Q: The target is a UspA domain protein from Actinomycetota: MSIVLGYDESPGAQRALAQAVDIARLLGETLVVVYADEPPSRMGEEFTAHTEALAERGRHALSDATAIAQAAGVSVKVELVSERPAQALLDVADRCDARLIVVGTYGESPLRSAILGSTPHKLLHWSSRPVLCVPPPAQEPG

The starting nanobody is: EVQLVESGGGLVQAGGSLRLSCVASGITVRDSPLAWYRQPPGNERDWVATIVDRYTYYADSVKGRFTVSRDNAKNTLYLQMNSLEPEDTATYYCWDFGNRIWGQGTLVTVSS

The predicted pose of the binder on its target:
Amino acid sequence: MSIVLGYDESPGAQRALAQAVDIARLLGETLVVVYADEPPSRMGEEFTAHTEALAERGRHALSDATAIAQAAGVSVKVELVSERPAQALLDVADRCDARLIVVGTYGESPLRSAILGSTPHKLLHWSSRPVLCVPPPAQEPG
Amino acid sequence: EVQLVESGGGLVQAGGSLRLSCVASGITVRDSPLAWYRQPPGNERDWVATIVDRYTYYADSVKGRFTVSRDNAKNTLYLQMNSLEPEDTATYYCWDFGNRIWGQGTLVTVSS
């Protein structure tokens, strides 16, 4: 079985990565890191720009996540998916027979800082698998 | 505006130690996932270390010799480098994952 992680460059995704790596290490399971973004509905220049940006950002982010997982002794696989993040995570989780889907709770949007982001919200309604939502850091001193 | 300013680089003999600093503004170091990278002369940037909340991760080449830490009061990220080797010669950069921002870099030269 595998641990599936939704990943991007956000600070929340870095915290989610750390938790997913720790869980995968403790369970001796493979971590599958998914970088996904929805393509535009129109073809042409918007689609080409999205594809190039996804490839550039995704390649770098997945390489860094791979290095971190390997440094922790965790077996890792990566997925770069041109699809809505929640759908990509569900599809990958089904293919991998995932034990758990891990995501951060917020994106970059200030509006989303007060509620769950769209990906965790959709997973809570659509997933038949456990979902771990990793919150932002506490404000109290450690 | 987010800025990262590295310092502490210099010339050191093999076996020596240095501590690099990365002073941040526009972000809170306590709450931000941050990393150190290095670029050896004529080569691409290589990942060195990452700090996220209580977790720290190190590239195999530096594990046991380098330590990343924070000083939240000074809003500063540190890289303590011990047992330096000539292969550690590089320009060292700090990286903020949240804003995708590099510092200007600080040069470390390790002589044999």
């Amino acid at each position: 079985m595998s641990i599936v992680l939704g990943y991007d460059e956000s600070p929340g995704a870095q915290r989610a990565l750390a938790q997913a790596v720790d869980i995968a290490r403790l369970l001796g399971e493979t971590l599958v890191v998914v970088y996904a973004d929805e393509p535009p509905s129109r073809m042409g220049e918007e689609f080409t720009a999205h594809t190039e940006a996804l490839a550039e950002r995704g390649r770098h982010a997945l390489s860094d996540a791979t290095a971190i997982a390997q440094a922790a002794g965790v077996s890792v696989k990566v997925e770069l998916v041109s699809e809505r993040p929640a759908q990509a995570l569900l599809d990958v989780a089904d293919r991998c027979d995932a034990r758990l889907i891990v995501v951060g709770t917020y994106g970059e949007s200030p509006l989303r800082s007060a509620i769950l982001g769209s990906t965790p919200h959709k997973l809570l309604h659509w997933s038949s698998r456990p979902v771990l939502c990793v919150p932002p850091p506490a404000q109290e001193p450690g | 505006e987010v800025q990262l300013v590295e310092s502490g680089g210099g010339l050191v003999q093999a076996g020596g130690s240095l501590r690099l600093s990365c002073v941040a503004s526009g972000i809170t170091v306590r709450d931000s996932p941050l990393a150190w990278y290095r670029q050896p002369p004529g080569n691409e940037r290589d990942w060195v270390a990452t700090i996220v909340d209580r977790y720290t991760y190190y590239a195999d080449s530096v594990k046991g010799r380098f330590t990343v830490s924070r000083d939240n009061a000074k809003n500063t990220l540190y890289l303590q480098m011990n047992s330096l080797e000539p292969e550690d010669t590089a320009t060292y950069y700090c990286w903020d994952f949240g804003n995708r921002i590099w510092g200007q870099g600080t040069l470390v030269t390790v002589s044999s």

How does it sit?

A: Numbering each chain sequentially, its CDR1 meets target P11, Q14, R15 and P137. CDR2 lies across helical target residues including A18 and I68, framework W47 touches target A71, and CDR3 reaches target E9 and Q14. All structures and outcomes here are predictions, with no measurements behind them.

Q: What about changing the nanobody's D to Y at position 31, P to M at position 33 and G to S at position 98?

A: D31 touches target R15 and P137, P33 meets target P11 and Q14, and G98 grazes the surface. This variant is far superior by the score and becomes the parent sequence. Y31 keeps target P137, M33 reaches target I68, and S98 hydrogen-bonds to target Q14 and the E9 backbone. Packing and polar contacts may both contribute.

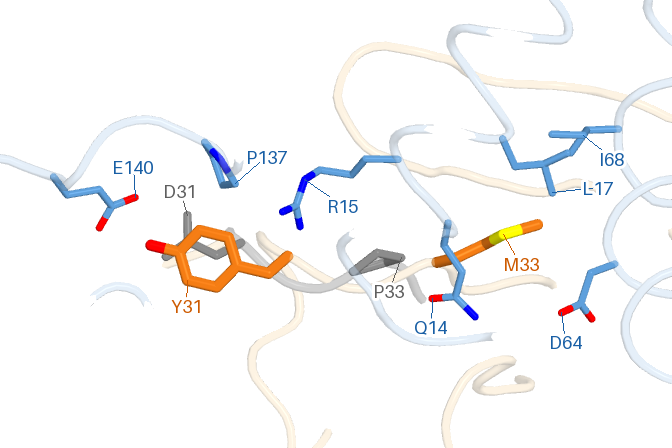
D to Y at position 31 and P to M at position 33 (old gray, new orange), with target Q14, I68 and P137 (blue). Each close-up shows one of several predicted models, with close polar atoms joined by dashes; only those that persist from model to model count as bonds in the text.

Q: And M to P at position 33 with Y to F at position 55?

A: M33 touches target Q14 and I68; Y55 meets target A18 and D22. Predicted binding is much worse. Those contacts survive, but the pose shifts, perhaps because proline stiffens the loop or phenylalanine lacks a hydroxyl.

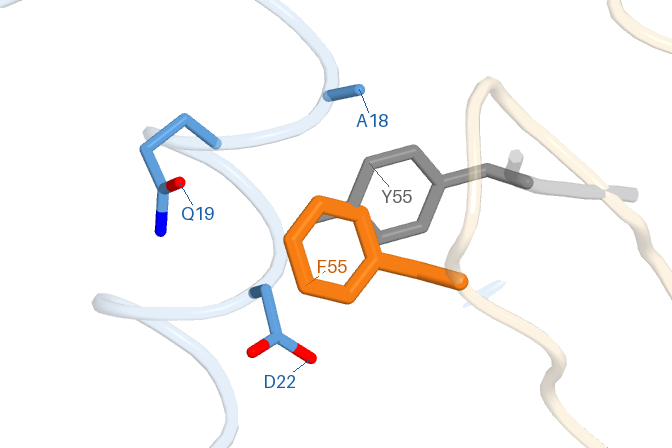
Y to F at position 55, with target A18 and D22.

Q: Y to F at position 31, S to A at position 98 and R to H at position 100?

A: Y31 touches target P137, S98 bonds to target E9 and Q14, and R100 salt-bridges target D64. The variant is far inferior by the score, with no reliable placement. Losing CDR3's hydroxyl and charge could be responsible.

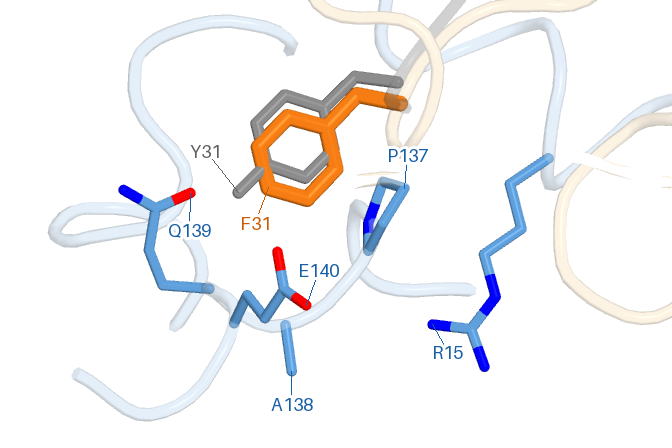
Y to F at position 31, with target P137.

Q: T to D at position 28 and F to Y at position 97?

A: T28 makes no lasting contact; F97 rests against target D64 and A67. This variant is predicted to bind better, and both substitutions carry forward. D28 stays unengaged, while Y97 meets target D64, whose acidic surroundings may prefer a more polar ring.

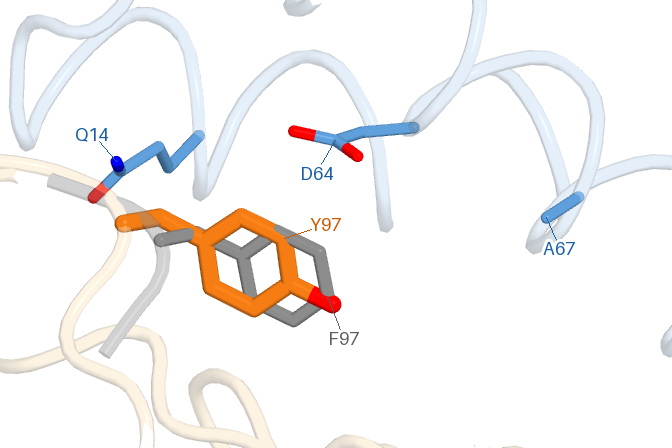
F to Y at position 97, with target D64 and A67.

Q: Y to F at position 31 and T to I at position 50?

A: Y31 touches target P137 and hydrogen-bonds to target Q139; T50 meets target I68. By the score, this is far inferior. F31 loses that bond, and I50 retains target I68 but may be too bulky.

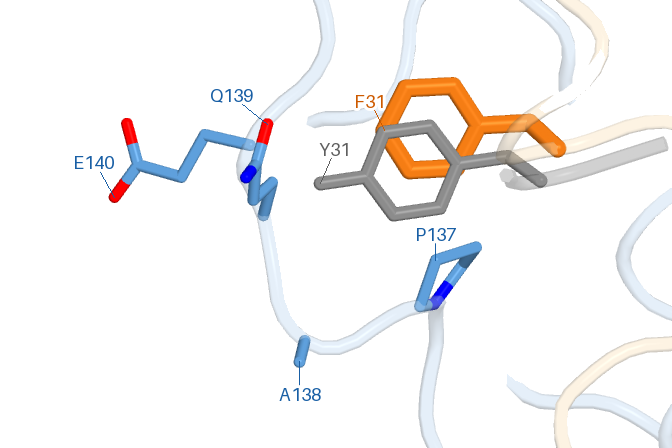
Y to F at position 31, with target P137 and Q139.

Q: Y to F at position 31, D to E at position 53 and Y to A at position 55?

A: The old residues bond to target Q139, R15 and D22, respectively. The variant is predicted to bind worse. E53 preserves the salt bridge, but both hydroxyl bonds vanish and A55 loses contact, which probably accounts for the cost.

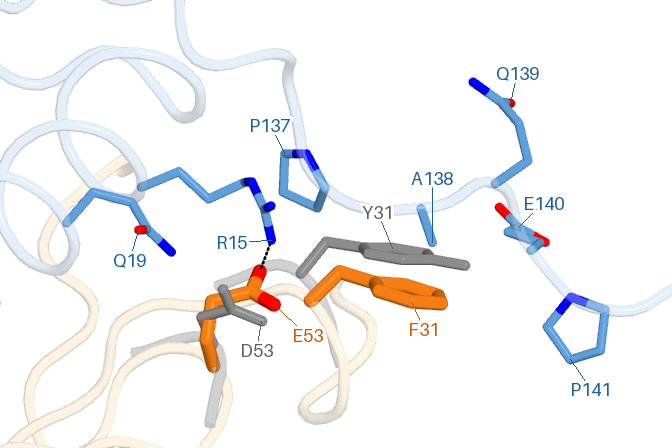
Y to F at position 31 and D to E at position 53, with target R15 and Q139.

Q: Y to D at position 57 and R to G at position 100?

A: Y57 covers target I68 and A72; R100 hydrogen-bonds to target H60. Predicted binding is far worse, and the pose is uncertain. Aspartate likely suits that nonpolar patch poorly, and glycine lacks arginine's reach.

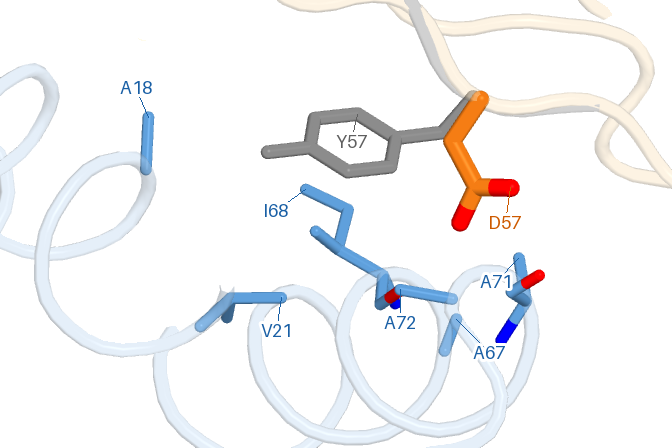
Y to D at position 57, overlaid on the parent pose, with target I68 and A72.

Q: S to Y at position 32 and Y to F at position 58?

A: S32 has no stable partner, and Y58 only brushes target A71. Superior by the score, this becomes the parent sequence. F58 is unengaged, while Y32 lies against target P11, suggesting useful packing between an aromatic ring and proline.

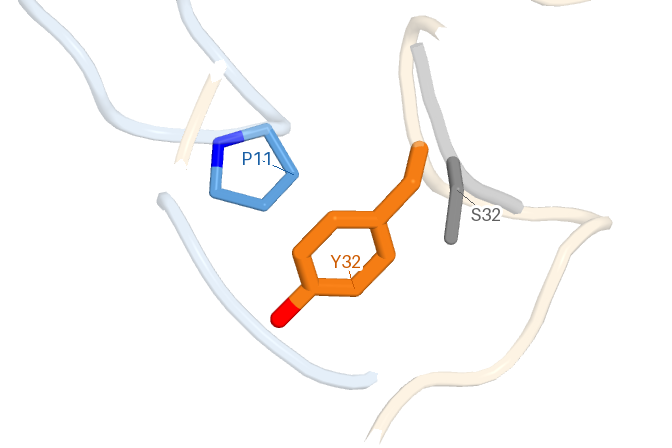
S to Y at position 32, with target P11.

Q: R to E at position 30 and Y to V at position 55?

A: R30 skims the target's tail; Y55 covers target A18 and D22. The variant is predicted to bind much worse. E30 approaches target E140 and V55 loses contact, so repulsion and lost packing are both plausible.

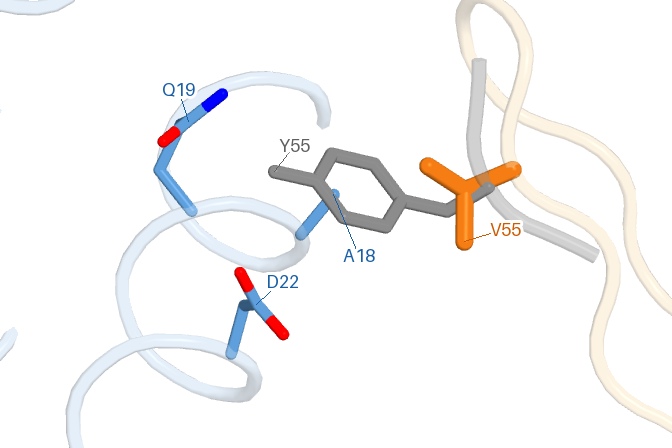
Y to V at position 55, with target A18 and D22.

Q: Y to M at position 31, M to H at position 33 and Y to L at position 97?

A: Y31 meets target R15, P137 and Q139, M33 target Q14 and L17, and Y97 target D64. The result is far inferior by the score. No dependable pose emerges; histidine may poorly replace methionine's flexible packing.

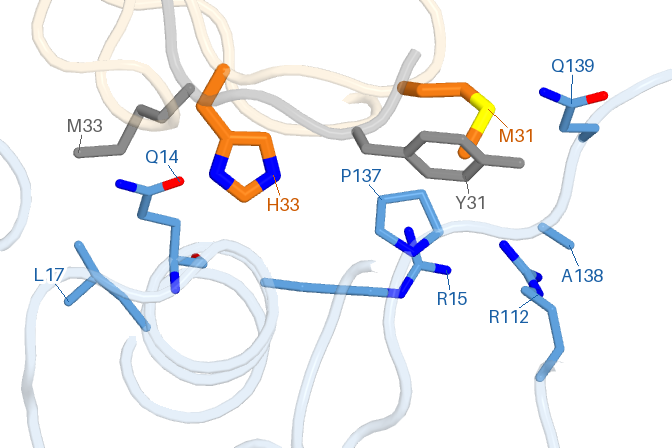
Y to M at position 31 and M to H at position 33, with target Q14, L17 and P137.

Q: M to P at position 33, V to I at position 52 and Y to F at position 97?

A: M33 touches target Q14 and L17, V52 target R15, and Y97 target D64. Predicted binding is much worse. I52 and F97 gain contacts, but P33 trades target L17 for P11. The missing methionine or hydroxyl may outweigh those gains.

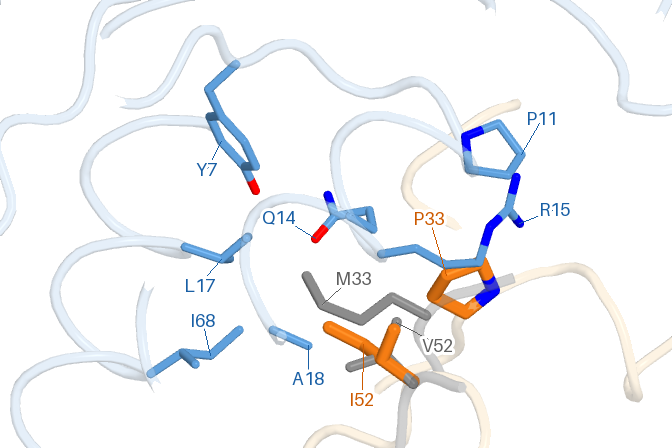
V to I at position 52 and M to P at position 33, with target Q14, R15 and L17.

Q: Y to S at position 32, V to I at position 52 and S to G at position 98?

A: Y32 touches target P11, V52 target R15, and S98 target E9 and P11. The score is about level, so the parent sequence stays. S32 and G98 largely disengage, while I52 reaches target A18, possibly compensating.

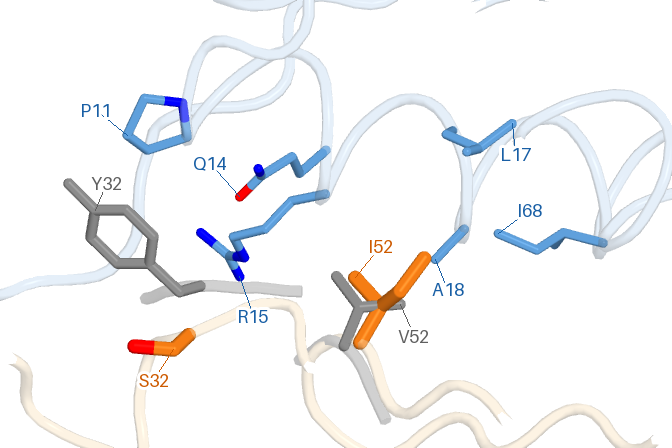
V to I at position 52 and Y to S at position 32, with target P11 and A18.

Q: T to F at position 50 and Y to I at position 55?

A: T50 meets target I68; Y55 meets target A18 and D22. This pair is far inferior by the score. The nanobody relocates, putting F50 against target A49, H50 and A53, and I55 against target E56. Phenylalanine may not fit the original site.

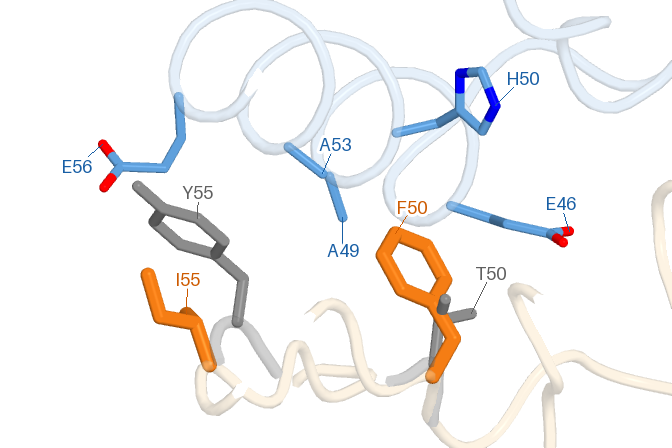
T to F at position 50 and Y to I at position 55, with the parent overlaid on the new pose near target H50 and E56.

Q: Y to M at position 31 and T to S at position 50?

A: Y31 contacts target R15, P137 and Q139; T50 touches target I68. Predicted binding is essentially unchanged, and neither substitution is kept. S50 makes only faint contact, while M31 retains target R15 and P137, suggesting the bond to target Q139 is dispensable.

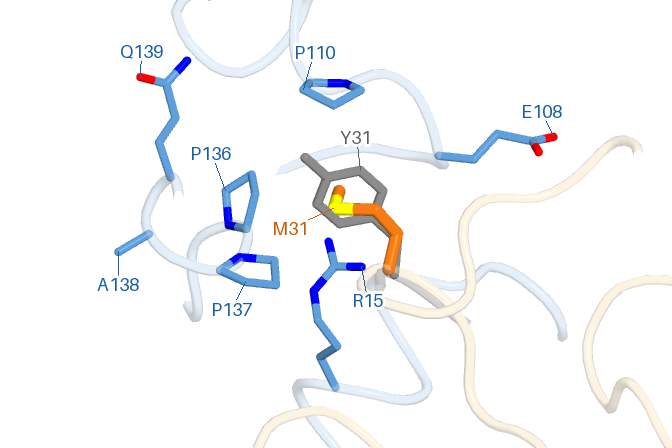
Y to M at position 31, with target R15 and P137.

Q: T to S at position 50, Y to N at position 55 and Y to F at position 57?

A: Together the old residues cover target A18, D22, I68 and A72. The variant is predicted to bind far worse. N55 loses target D22 and F57 loses target A72. Since S50 is tolerated in the previous variant, the lost tyrosines seem likelier causes.

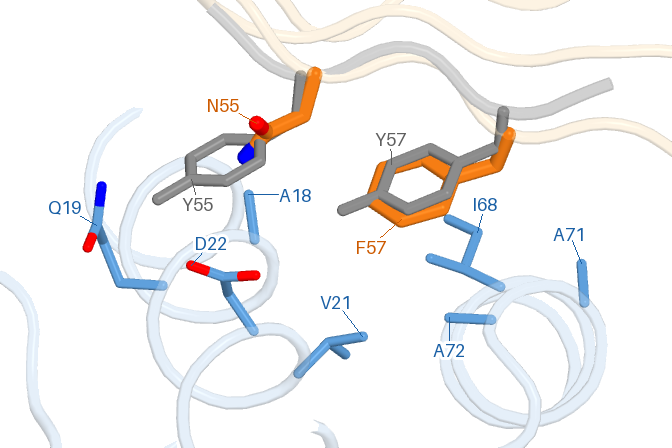
Y to F at position 57 and Y to N at position 55, with target D22 and A72.

Q: Y to F at position 97 and S to G at position 98?

A: Y97 touches target D64; S98 bonds to the target's E9 backbone. By the score, the variant is far inferior. F97 keeps its contact, but G98 loses the bond. An earlier variant tolerates G98, hinting that Y97's hydroxyl matters, though the contacts don't show why.

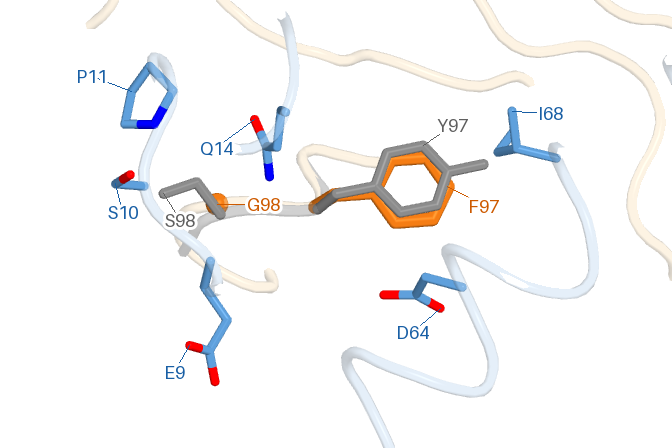
S to G at position 98 and Y to F at position 97, with target E9 and D64.

Q: V to Q at position 52 and R to Y at position 100?

A: V52 touches target R15; R100 meets target H60 and salt-bridges target D64. Predicted binding is much worse, with no trustworthy pose. Losing the positive charge is a plausible cause.

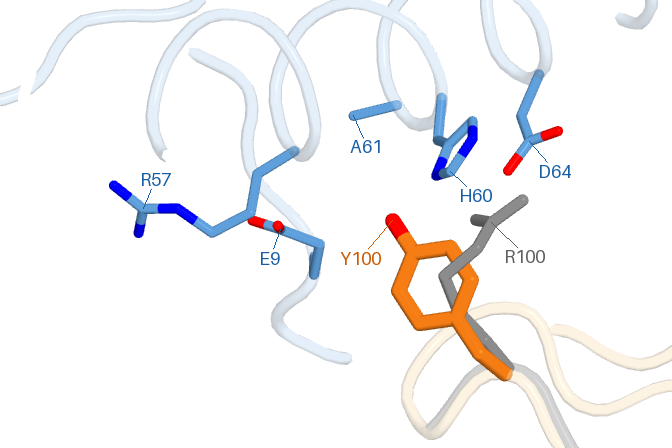
R to Y at position 100, overlaid on the parent pose, with target H60 and D64.

Q: Which design is best overall?

A: The parent sequence carrying D28, Y31, Y32, M33, F58, Y97 and S98, predicted to bind far better than the start: EVQLVESGGGLVQAGGSLRLSCVASGIDVRYYMLAWYRQPPGNERDWVATIVDRYTYFADSVKGRFTVSRDNAKNTLYLQMNSLEPEDTATYYCWDYSNRIWGQGTLVTVSS

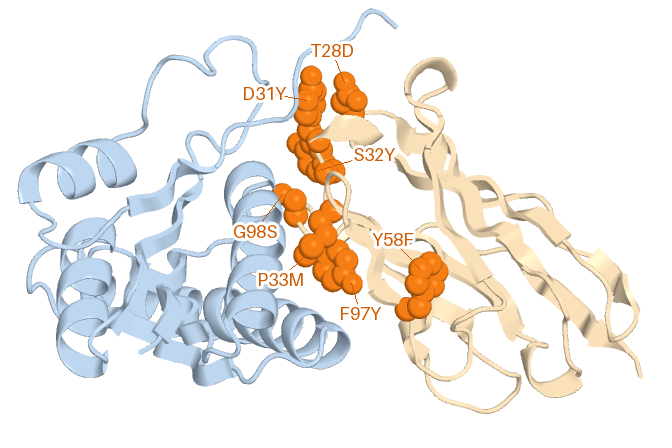
The final complex, with the target pale blue, the nanobody pale orange and changed side chains as orange spheres.

Q: What does this target want from a binder?

A: The predictions favor tyrosines at binder positions 55, 57 and 97, against target A18 and D22, I68 and A72, and D64, respectively. They also favor flexible, nonpolar M33 near target Q14 and L17, positive R100 near target D64, and a small residue at position 50. Binder Y31, Y32 and S98 add loop contacts but appear replaceable in some combinations.

Because the substitutions come in groups, individual roles remain inferences. Still, the predictions argue against proline at binder position 33, bulk at 50, smaller side chains at 55, acids at 30 or 57, and removing Y97's hydroxyl or R100's charge.